# Editing an antibody Fv against a Trichomonas vaginalis thioredoxin family protein

Target, a thioredoxin family protein from Trichomonas vaginalis: MKEDPAVKTFKGTFEELKALVQQSHKLFVVDFFANWAIPSKRLLPHLSEIAKEHPDVEVIRIDIDKNEDISDHYQIVSVPHIKLLKSVTNNDFMEVAFVNGCQPDAIRSKIAQFN

Starting Fv, numbered sequentially along each chain: VH: EVKLEESGGGLVQPGGSMKLSCAASGFPFGIKQVDWVRQSPEKGLEWVAEIVKLGRRIAIHYAESVKGRFTVSRDDSKSSVYLQMNSLRAEDTGIYYCSGENMQYWGQGTLVTVSA VL: QVVLTQSPGIMSASPGEKVTITCSASSSVDDFYWFQQKPGTSPKLWIYSTDFLASGVPARFRGSGSGTSYSLTISRMEAEDAATYYCQQTSPSYKTFGGGTKLEIK

The two are predicted to dock like this:
């Protein structure tokens, strides 16, 4: 399986994700995906385009079958599910938006709204 | 070849019970998501329930019209999903389909008739 | 619960005509699909996530919409397009179908 250099697969724990978001101060676009889901596969090239359009945004993806701790934390019930995360004061972060399904233009709109 | 096959339908009296099976084959990652969908001439297509394996979690949801009466379950060793239907009503009559993985795959359906 | 209203319920079109089927939602939806069904067969996924064609679906089909208003369009009707079309919305915990539009060839 080839990694897309513009869209990295995150493999850490929830605490490591939290730290990553806090330290970066960037807007994170996080694709919760599964390799068995056709809409997840179709979304990936669009995420690559979005990442190149927005170098000030971090676009990452999380395999819900291989990262069960983060999937359990967010109680993911469908794929693809895209969360937009941003650091806040008090060394924490929050979900500012989400998108369900393979909807690249909806993702772009949320980035424009919350970046 | 990906295939889904429903079985277990038939005639049942109101208040009765019936268990449907959905046998899956050919799924490279195993069957992860199954929806039960029913169809009648009066109501067309109606979503009934879903069971989704997301990592080690099982997520299960039911339509309001069947909640408390129907139970969905899975047996991964048999590549099968089941729909236990209790307290059946005439309104439950229809063809029951299992569909897989964002409704990309559909079985041929099994007929359930609830009639006195 | 989101209610989907399809319009029209039944329609006819001649070969080559443009066909539009609409689906209105009672509130905004998270994801939106279309299914095709011919008599005696199971439904087939036709359009997913508003405007992506499922495998094998002819390019004359298009999906569009946002918010509460969605459409399926056939640019040029073919005889093989005669079928019933169902819209579907999803949310995190439930799904609903529209009542169907039966499309007949003249």
């Amino acid at each position: 399986m080839k990694e897309d250099p513009a869209v990295k697969t995150f493999k850490g724990t929830f605490e490591e994700l939290k730290a990553l978001v806090q330290q970066s101060h960037k807007l994170f676009v996080v694709d919760f995906f599964a390799n068995w889901a056709i809409p997840s596969k179709r979304l990936l090239p669009h995420l690559s385009e979005i990442a190149k359009e927005h170098p000030d945004v971090e676009v990452i993806r999380i395999d819900i079958d291989k990262n069960e701790d983060i999937s359990d934390h967010y109680q993911i019930v469908s794929v693809p599910h895209i969360k937009l995360l941003k650091s806040v004061t008090n060394n924490d972060f929050m979900e500012v938006a989400f998108v369900n399904g393979c909807q690249p233009d909806a993702i772009r709109s949320k980035i424009a709204q919350f970046n | 070849e990906v295939k889904l096959e429903e079985s277990g339908g038939g005639l049942v009296q109101p208040g009765g019970s019936m268990k449907l099976s959905c046998a899956a084959s050919g799924f490279p990652f195993g069957i992860k998501q199954v929806d039960w969908v029913r169809q009648s001439p009066e109501k067309g297509l109606e979503w009934v329930a879903e069971i989704v394996k997301l990592g080690r979690r099982i997520a299960i949801h039911y339509a309001e019209s069947v909640k408390g009466r129907f139970t969905v379950s899975r047996d991964d060793s048999k590549s099968s999903v089941y729909l236990q239907m209790n307290s059946l009503r005439a309104e439950d009559t229809g063809i029951y389909y299992c569909s897989g993985e964002n409704m990309q795959y559909w079985g041929q359906g099994t007929l359930v008739t609830v009639s006195a | 619960q989101v209610v989907l209203t399809q319009s029209p319920g039944i329609m006819s079109a001649s070969p080559g005509e443009k066909v539009t089927i609409t689906c209105s939602a009672s509130s905004s939806v998270d994801d939106f699909y279309w299914f095709q069904q011919k008599p005696g067969t199971s439904p087939k996924l036709w359009i997913y996530s508003t405007d992506f064609l499922a495998s094998g679906v002819p390019a004359r089909f298009r999906g569009s919409g946002s918010g509460t208003s969605y459409s399926l369009t056939i640019s040029r009707m073919e005889a093989e397009d005669a079928a019933t079309y169902y819209c579907q919305q999803t949310s995190p915990s439930y799904k609903t179908f529209g009542g169907g539009t039966k499309l007949e060839i003249k």

All structures and binding outcomes here are computational estimates, and none has been measured.

## Round 1: heavy Gly55Lys + heavy Tyr105Phe

Heavy Gly55 in CDR-H2 hydrogen-bonds through its backbone to target Asp65; heavy Tyr105 has no steady contact. The prediction is a large regression from the starting design, which remains the template. The complex cannot be placed reliably, perhaps because lysine does not fit where glycine sits.

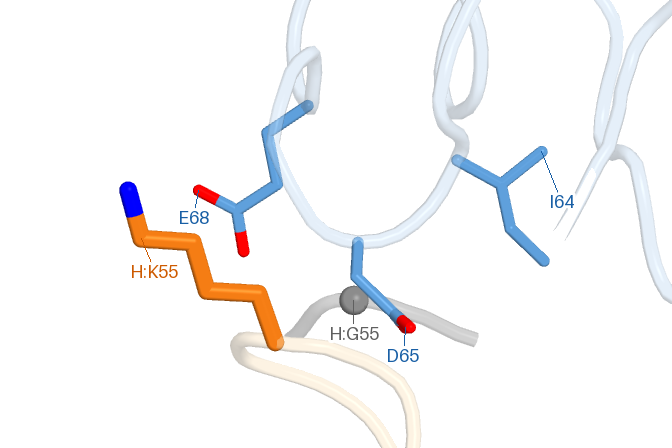
Heavy Gly55Lys, old residue gray and new orange, with target Ile64, Asp65 and Glu68 in blue. Here and below, any dashes link polar atoms that lie close in one sampled model; the text follows the consensus of the predictions, so the two can differ.

## Round 2: heavy Asn102Thr + light Asp31Glu

Heavy Asn102 in CDR-H3 rests on target Pro39; light Asp31 in CDR-L1 grazes target Asn100 through Gln103. If both edits are applied, predicted binding goes up, and this becomes the template. Threonine keeps its contact, while glutamate meets target Gly101 and hydrogen-bonds to the Cys102 backbone, probably through its longer reach.

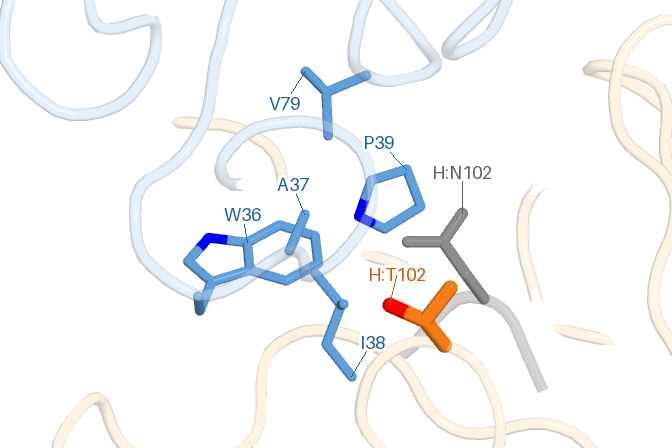
Heavy Asn102Thr with target Ala37, Ile38 and Pro39.

## Round 3: heavy Phe29Asn + light Phe52Tyr

Heavy Phe29 in CDR-H1 lies against target Asn35 and Trp36, and light Phe52 in CDR-L2 against target Arg42. The pair is predicted to preserve affinity, so the template stays. Tyrosine keeps the ring's contact and asparagine disengages, suggesting that heavy Phe29 contributes little.

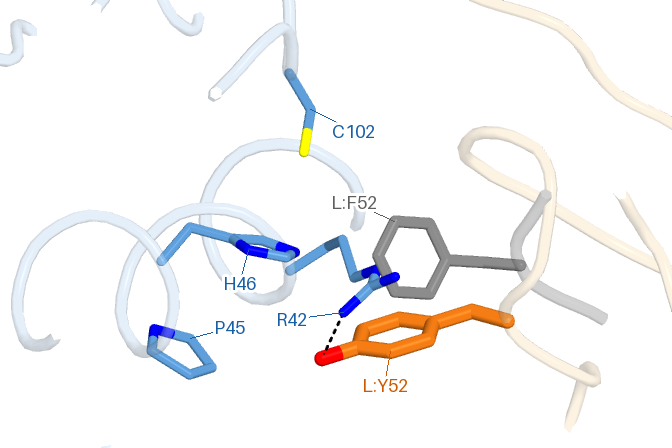
Light Phe52Tyr with target Arg42 and His46.

## Round 4: heavy Phe29Asp + light Ser93Thr

Heavy Phe29 touches target Asn35 and Trp36; light Ser93 in CDR-L3 has no steady partner. These edits seem to leave predicted affinity where it was, and neither is kept. Neither new residue engages the target, again suggesting a dispensable ring.

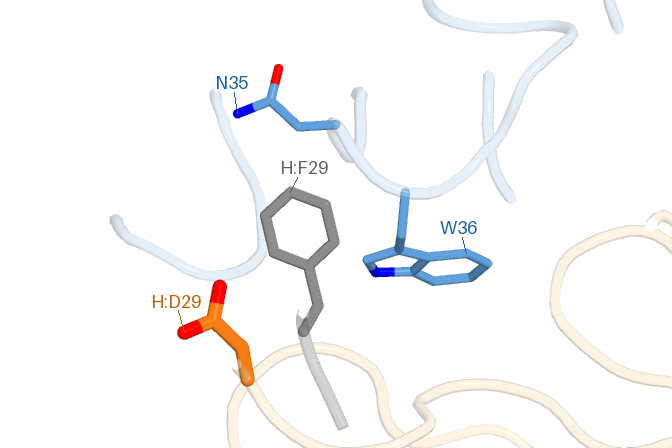
Heavy Phe29Asp with target Asn35 and Trp36.

## Round 5: heavy Phe29Trp + heavy Glu101Asp + light Phe52Arg

Heavy Phe29 and Glu101 (CDR-H3) contact target Trp36; light Phe52 contacts target Arg42. Modelling places this set below the template. Tryptophan retains the packing, but the shorter aspartate only grazes target Trp36. The new arginine disengages, possibly repelled by target Arg42.

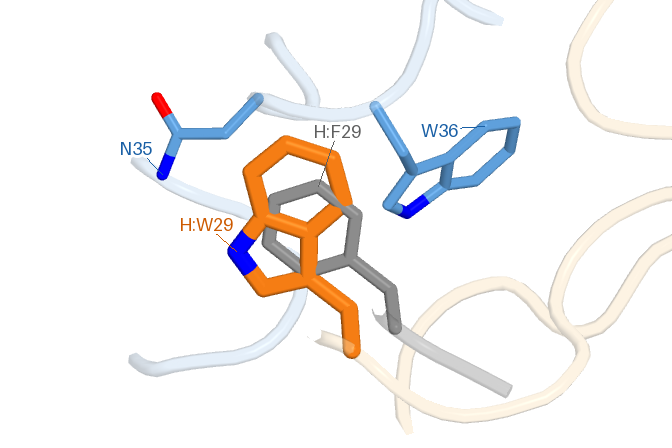
Heavy Phe29Trp with target Asn35 and Trp36.

## Round 6: light Asp30Gln + light Ser49Asp

Light Asp30 in CDR-L1 hydrogen-bonds to target Asn100 and Gln103; light Ser49 in CDR-L2 skims target Pro39 and Cys102. The computed result is a large regression from the template. The new aspartate forms a salt bridge with target Arg42, but glutamine loses the hydrogen bonds and packing loosens elsewhere, which probably outweighs that gain.

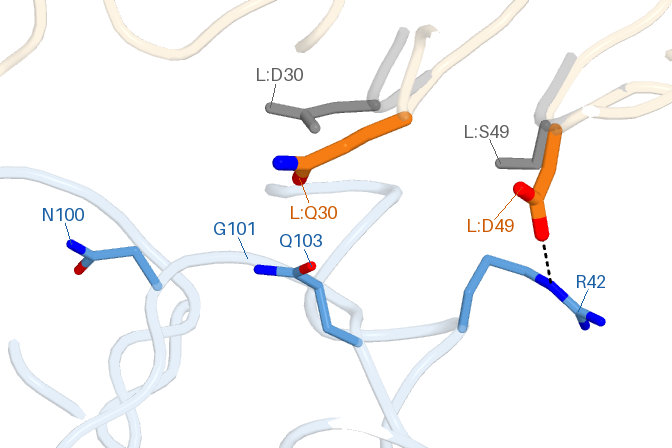
Light Asp30Gln + light Ser49Asp with target Arg42, Asn100 and Gln103, the old binder overlaid on the new pose.

## Round 7: heavy Lys32Ile + heavy Gly55Asn

Heavy Lys32 in CDR-H1 leans on target Trp36; the heavy Gly55 backbone bonds to target Asp65. If these edits are made, predicted binding goes down, so the template stands. Isoleucine keeps its contact, while asparagine trades the backbone bond for packing against target Glu68. As in round 1, the loop may need glycine's small size or flexibility.

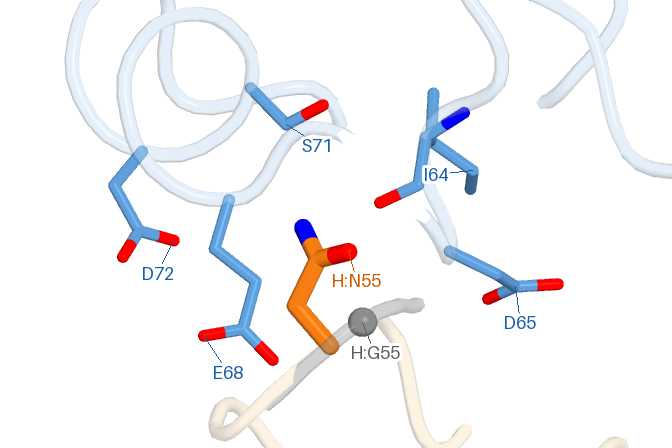
Heavy Gly55Asn with target Asp65, Glu68 and Asp72.

## Round 8: heavy Arg56Ser + light Tyr48Asp + light Phe52Tyr

Heavy Arg56 in CDR-H2 forms salt bridges with target Glu68 and Asp72. Light Tyr48, in the framework, hydrogen-bonds to target Arg42, which light Phe52 also touches. The combination is predicted to enhance affinity and becomes the template.

Light Asp48 makes a salt bridge with target Arg42, and light Tyr52 hydrogen-bonds to target His46. Serine gives up the old bridges, but heavy Arg57 may compensate by pairing with target Asp72 and bonding to the Ser71 backbone. No single edit can take the credit.

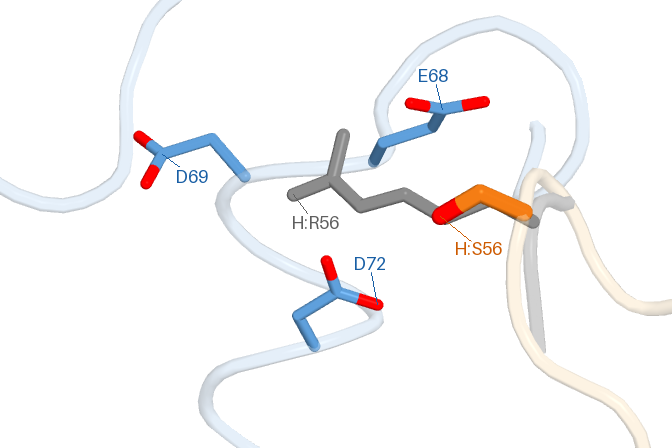
Heavy Arg56Ser with target Glu68, Asp69 and Asp72.

## Round 9: heavy Ile31Leu + light Asp48Tyr

Heavy Ile31 in CDR-H1 has no steady contact; light Asp48 touches target Ile38 and pairs with Arg42. Predicted affinity appears unchanged, and the template stays. Tyrosine packs against and hydrogen-bonds to target Arg42, plausibly replacing the salt bridge, while leucine remains unengaged.

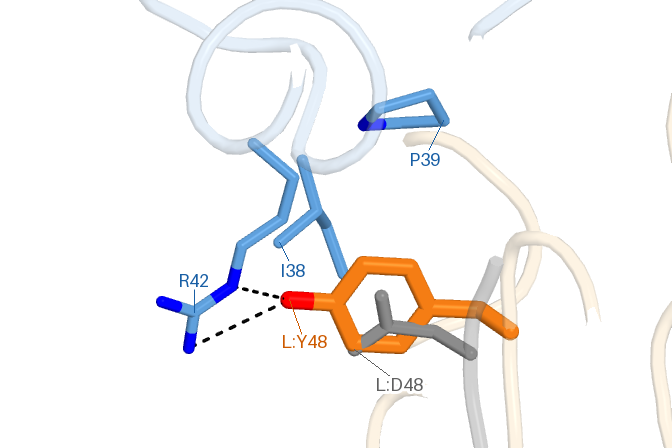
Light Asp48Tyr with target Ile38, Pro39 and Arg42.

## Round 10: heavy Gln33Phe + light Pro92Gln

Heavy Gln33 in CDR-H1 sits against target Trp36, and light Pro92 in CDR-L3 against target Asn100. Modelling places the pair far below the template. No reliable binding arrangement emerges, so contacts cannot show whether the bulky ring or the loss of a rigid proline is responsible.

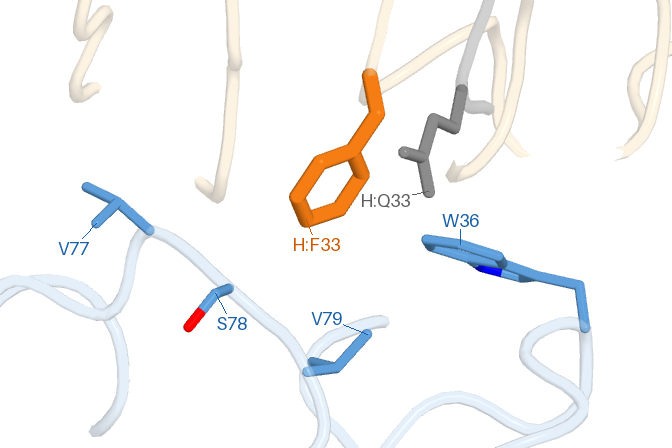
Heavy Gln33Phe with target Trp36, Val77 and Val79.

## Round 11: light Asp48Tyr + light Ser93Thr

Light Asp48 pairs with target Arg42; light Ser93 is unengaged. The prediction is no change from the template, which is retained. Tyrosine lies against target Ile38 and Arg42 without a hydrogen bond, suggesting that packing can suffice here.

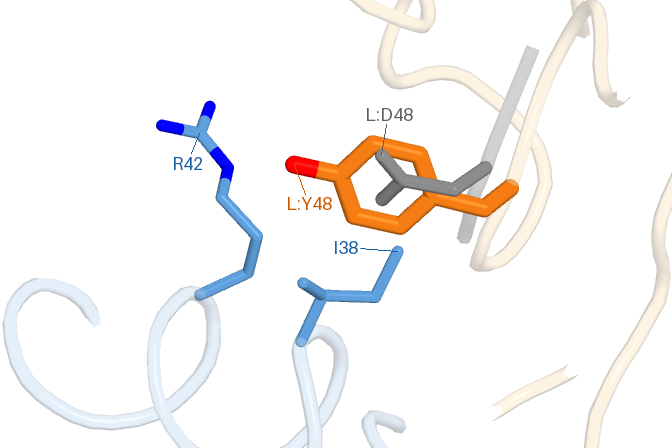
Light Asp48Tyr with target Ile38 and Arg42.

## Round 12: heavy Thr102Ile + light Ser49Asn

Heavy Thr102 contacts target Ile38 and Pro39; light Ser49 now touches target Arg42. With both edits, binding is expected to go down, and neither is kept. Asparagine bonds to the target Cys102 backbone, but isoleucine and light Asp48 both lose target Ile38. The larger side chains may unsettle a close fit.

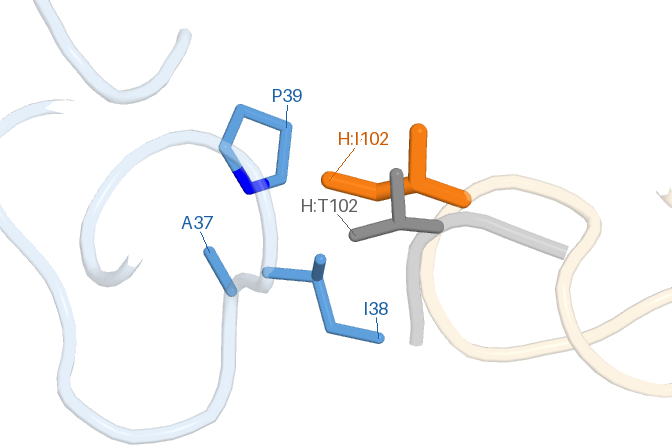
Heavy Thr102Ile with target Ala37, Ile38 and Pro39.

## Round 13: light Glu31Lys + light Leu53Lys

Light Glu31 touches target Pro39 and Gly101 and bonds to the Cys102 backbone; light Leu53 in CDR-L2 brushes target Arg42. The pair is predicted to reduce affinity sharply relative to the template. Neither lysine engages firmly, and the backbone bond disappears, probably because lysine cannot accept a hydrogen bond as glutamate does.

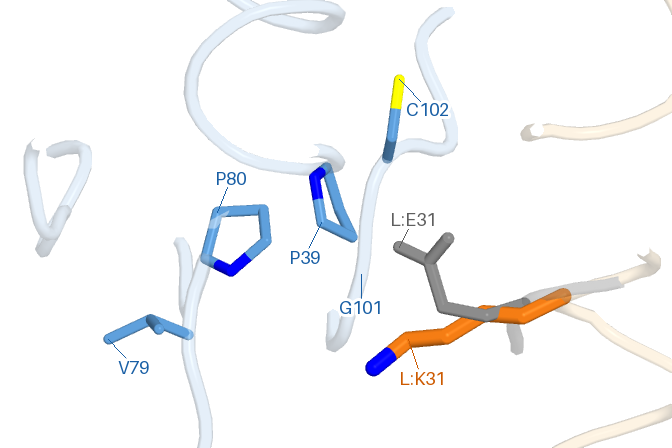
Light Glu31Lys with target Pro39, Gly101 and Cys102.

## Round 14: heavy Leu54Tyr + light Tyr33Leu + light Tyr52Phe

Heavy Leu54 in CDR-H2 nestles among target Trp36, Ile64, Val77 and Val79. Light Tyr33 in CDR-L1 grazes target Pro39, and light Tyr52 bonds to target His46. The edits seem to leave predicted affinity where it was, so the template stays. Heavy Tyr54 keeps the hydrophobic contacts and bonds to the target Val77 backbone, while light Phe52 loses target His46. Gains and losses may cancel.

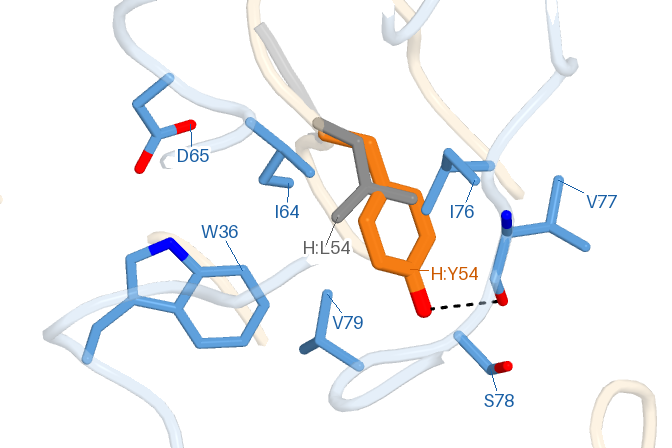
Heavy Leu54Tyr with target Trp36, Ile64, Val77 and Val79.

## Round 15: light Val29Leu + light Ser49Arg

Light Val29 in CDR-L1 skims target Gln103; light Ser49 adjoins target Arg42. Computation places the pair far below the template. Leucine changes little, but the new arginine loses target Arg42 and several heavy-chain contacts lapse. Bulk and charge repulsion are plausible causes.

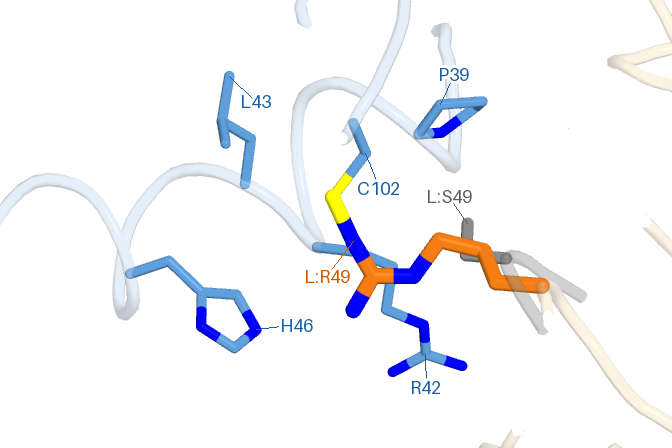
Light Ser49Arg with target Pro39, Arg42 and Cys102.

## Round 16: heavy Glu101Gln + heavy Met103Gln

In CDR-H3, heavy Glu101 grazes target Trp36 and Ile38, and heavy Met103 has no steady contact. The prediction is an improvement, and both edits enter the template. Neither glutamine grips the target, but heavy Thr102 and Gln104 gain hydrogen bonds to the backbones of target Ile38 and Trp36, respectively. The benefit is probably indirect, through a resettled loop.

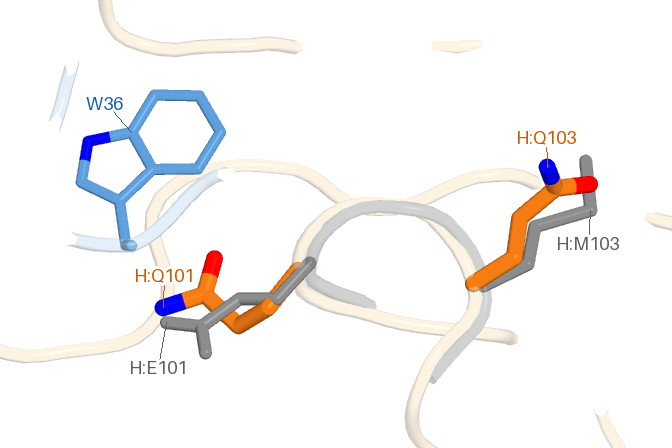
Heavy Glu101Gln + heavy Met103Gln with target Trp36.

## Round 17: heavy Gln33Glu + light Asp30Phe

Heavy Gln33 contacts target Trp36; light Asp30 touches target Asn100 and bonds through its backbone to target Gln103. If both edits are applied, predicted binding falls steeply, and the template stands. Glutamate keeps its contact, but phenylalanine merely rests on target Gln103, and other light-chain contacts lapse. Either the ring's bulk or the new charge beside target Trp36 could be responsible.

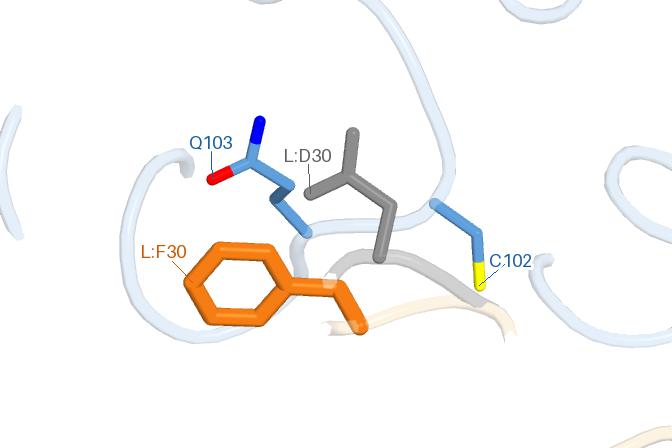
Light Asp30Phe with target Cys102 and Gln103, the old binder overlaid on the new pose.

## The final design

The best design is the round 16 template, predicted to bind far better than the start. It carries heavy Arg56Ser + Glu101Gln + Asn102Thr + Met103Gln and light Asp31Glu + Tyr48Asp + Phe52Tyr, and its interface is modelled with confidence.

Final Fv: VH: EVKLEESGGGLVQPGGSMKLSCAASGFPFGIKQVDWVRQSPEKGLEWVAEIVKLGSRIAIHYAESVKGRFTVSRDDSKSSVYLQMNSLRAEDTGIYYCSGQTQQYWGQGTLVTVSA VL: QVVLTQSPGIMSASPGEKVTITCSASSSVDEFYWFQQKPGTSPKLWIDSTDYLASGVPARFRGSGSGTSYSLTISRMEAEDAATYYCQQTSPSYKTFGGGTKLEIK

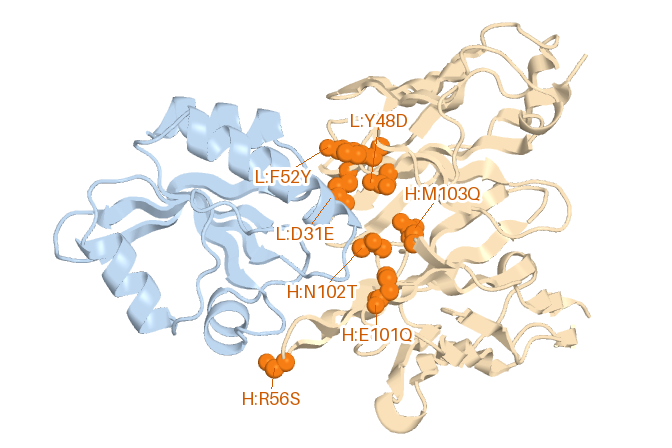
The final complex, target pale blue and binder pale orange, with side chains that differ from the start as orange spheres.

## What this target wants from a binder

Because the edits come in groups, individual preferences are inferences. On the heavy chain, the predictions favor covering target Trp36 and its hydrophobic neighbours, with leucine or tyrosine at position 54 and neutral glutamine at 33. They favor heavy Gly55 beside target Asp65, and heavy Thr102 and Gln104 bonding to the target backbone, supported by glutamines at heavy 101 and 103.

On the light chain, they favor Asp30 and Glu31 along the target's Asn100 to Gln103 stretch. Around target Arg42, they favor aspartate or tyrosine at light 48, a small serine at 49 and an aromatic ring at 52.

Heavy Phe29 and Arg56 appear dispensable. The predictions argue against positive charge at light 31, 49 or 52, larger residues at heavy 55 or light 30 and 49, and any new polar contact that costs the surrounding packing.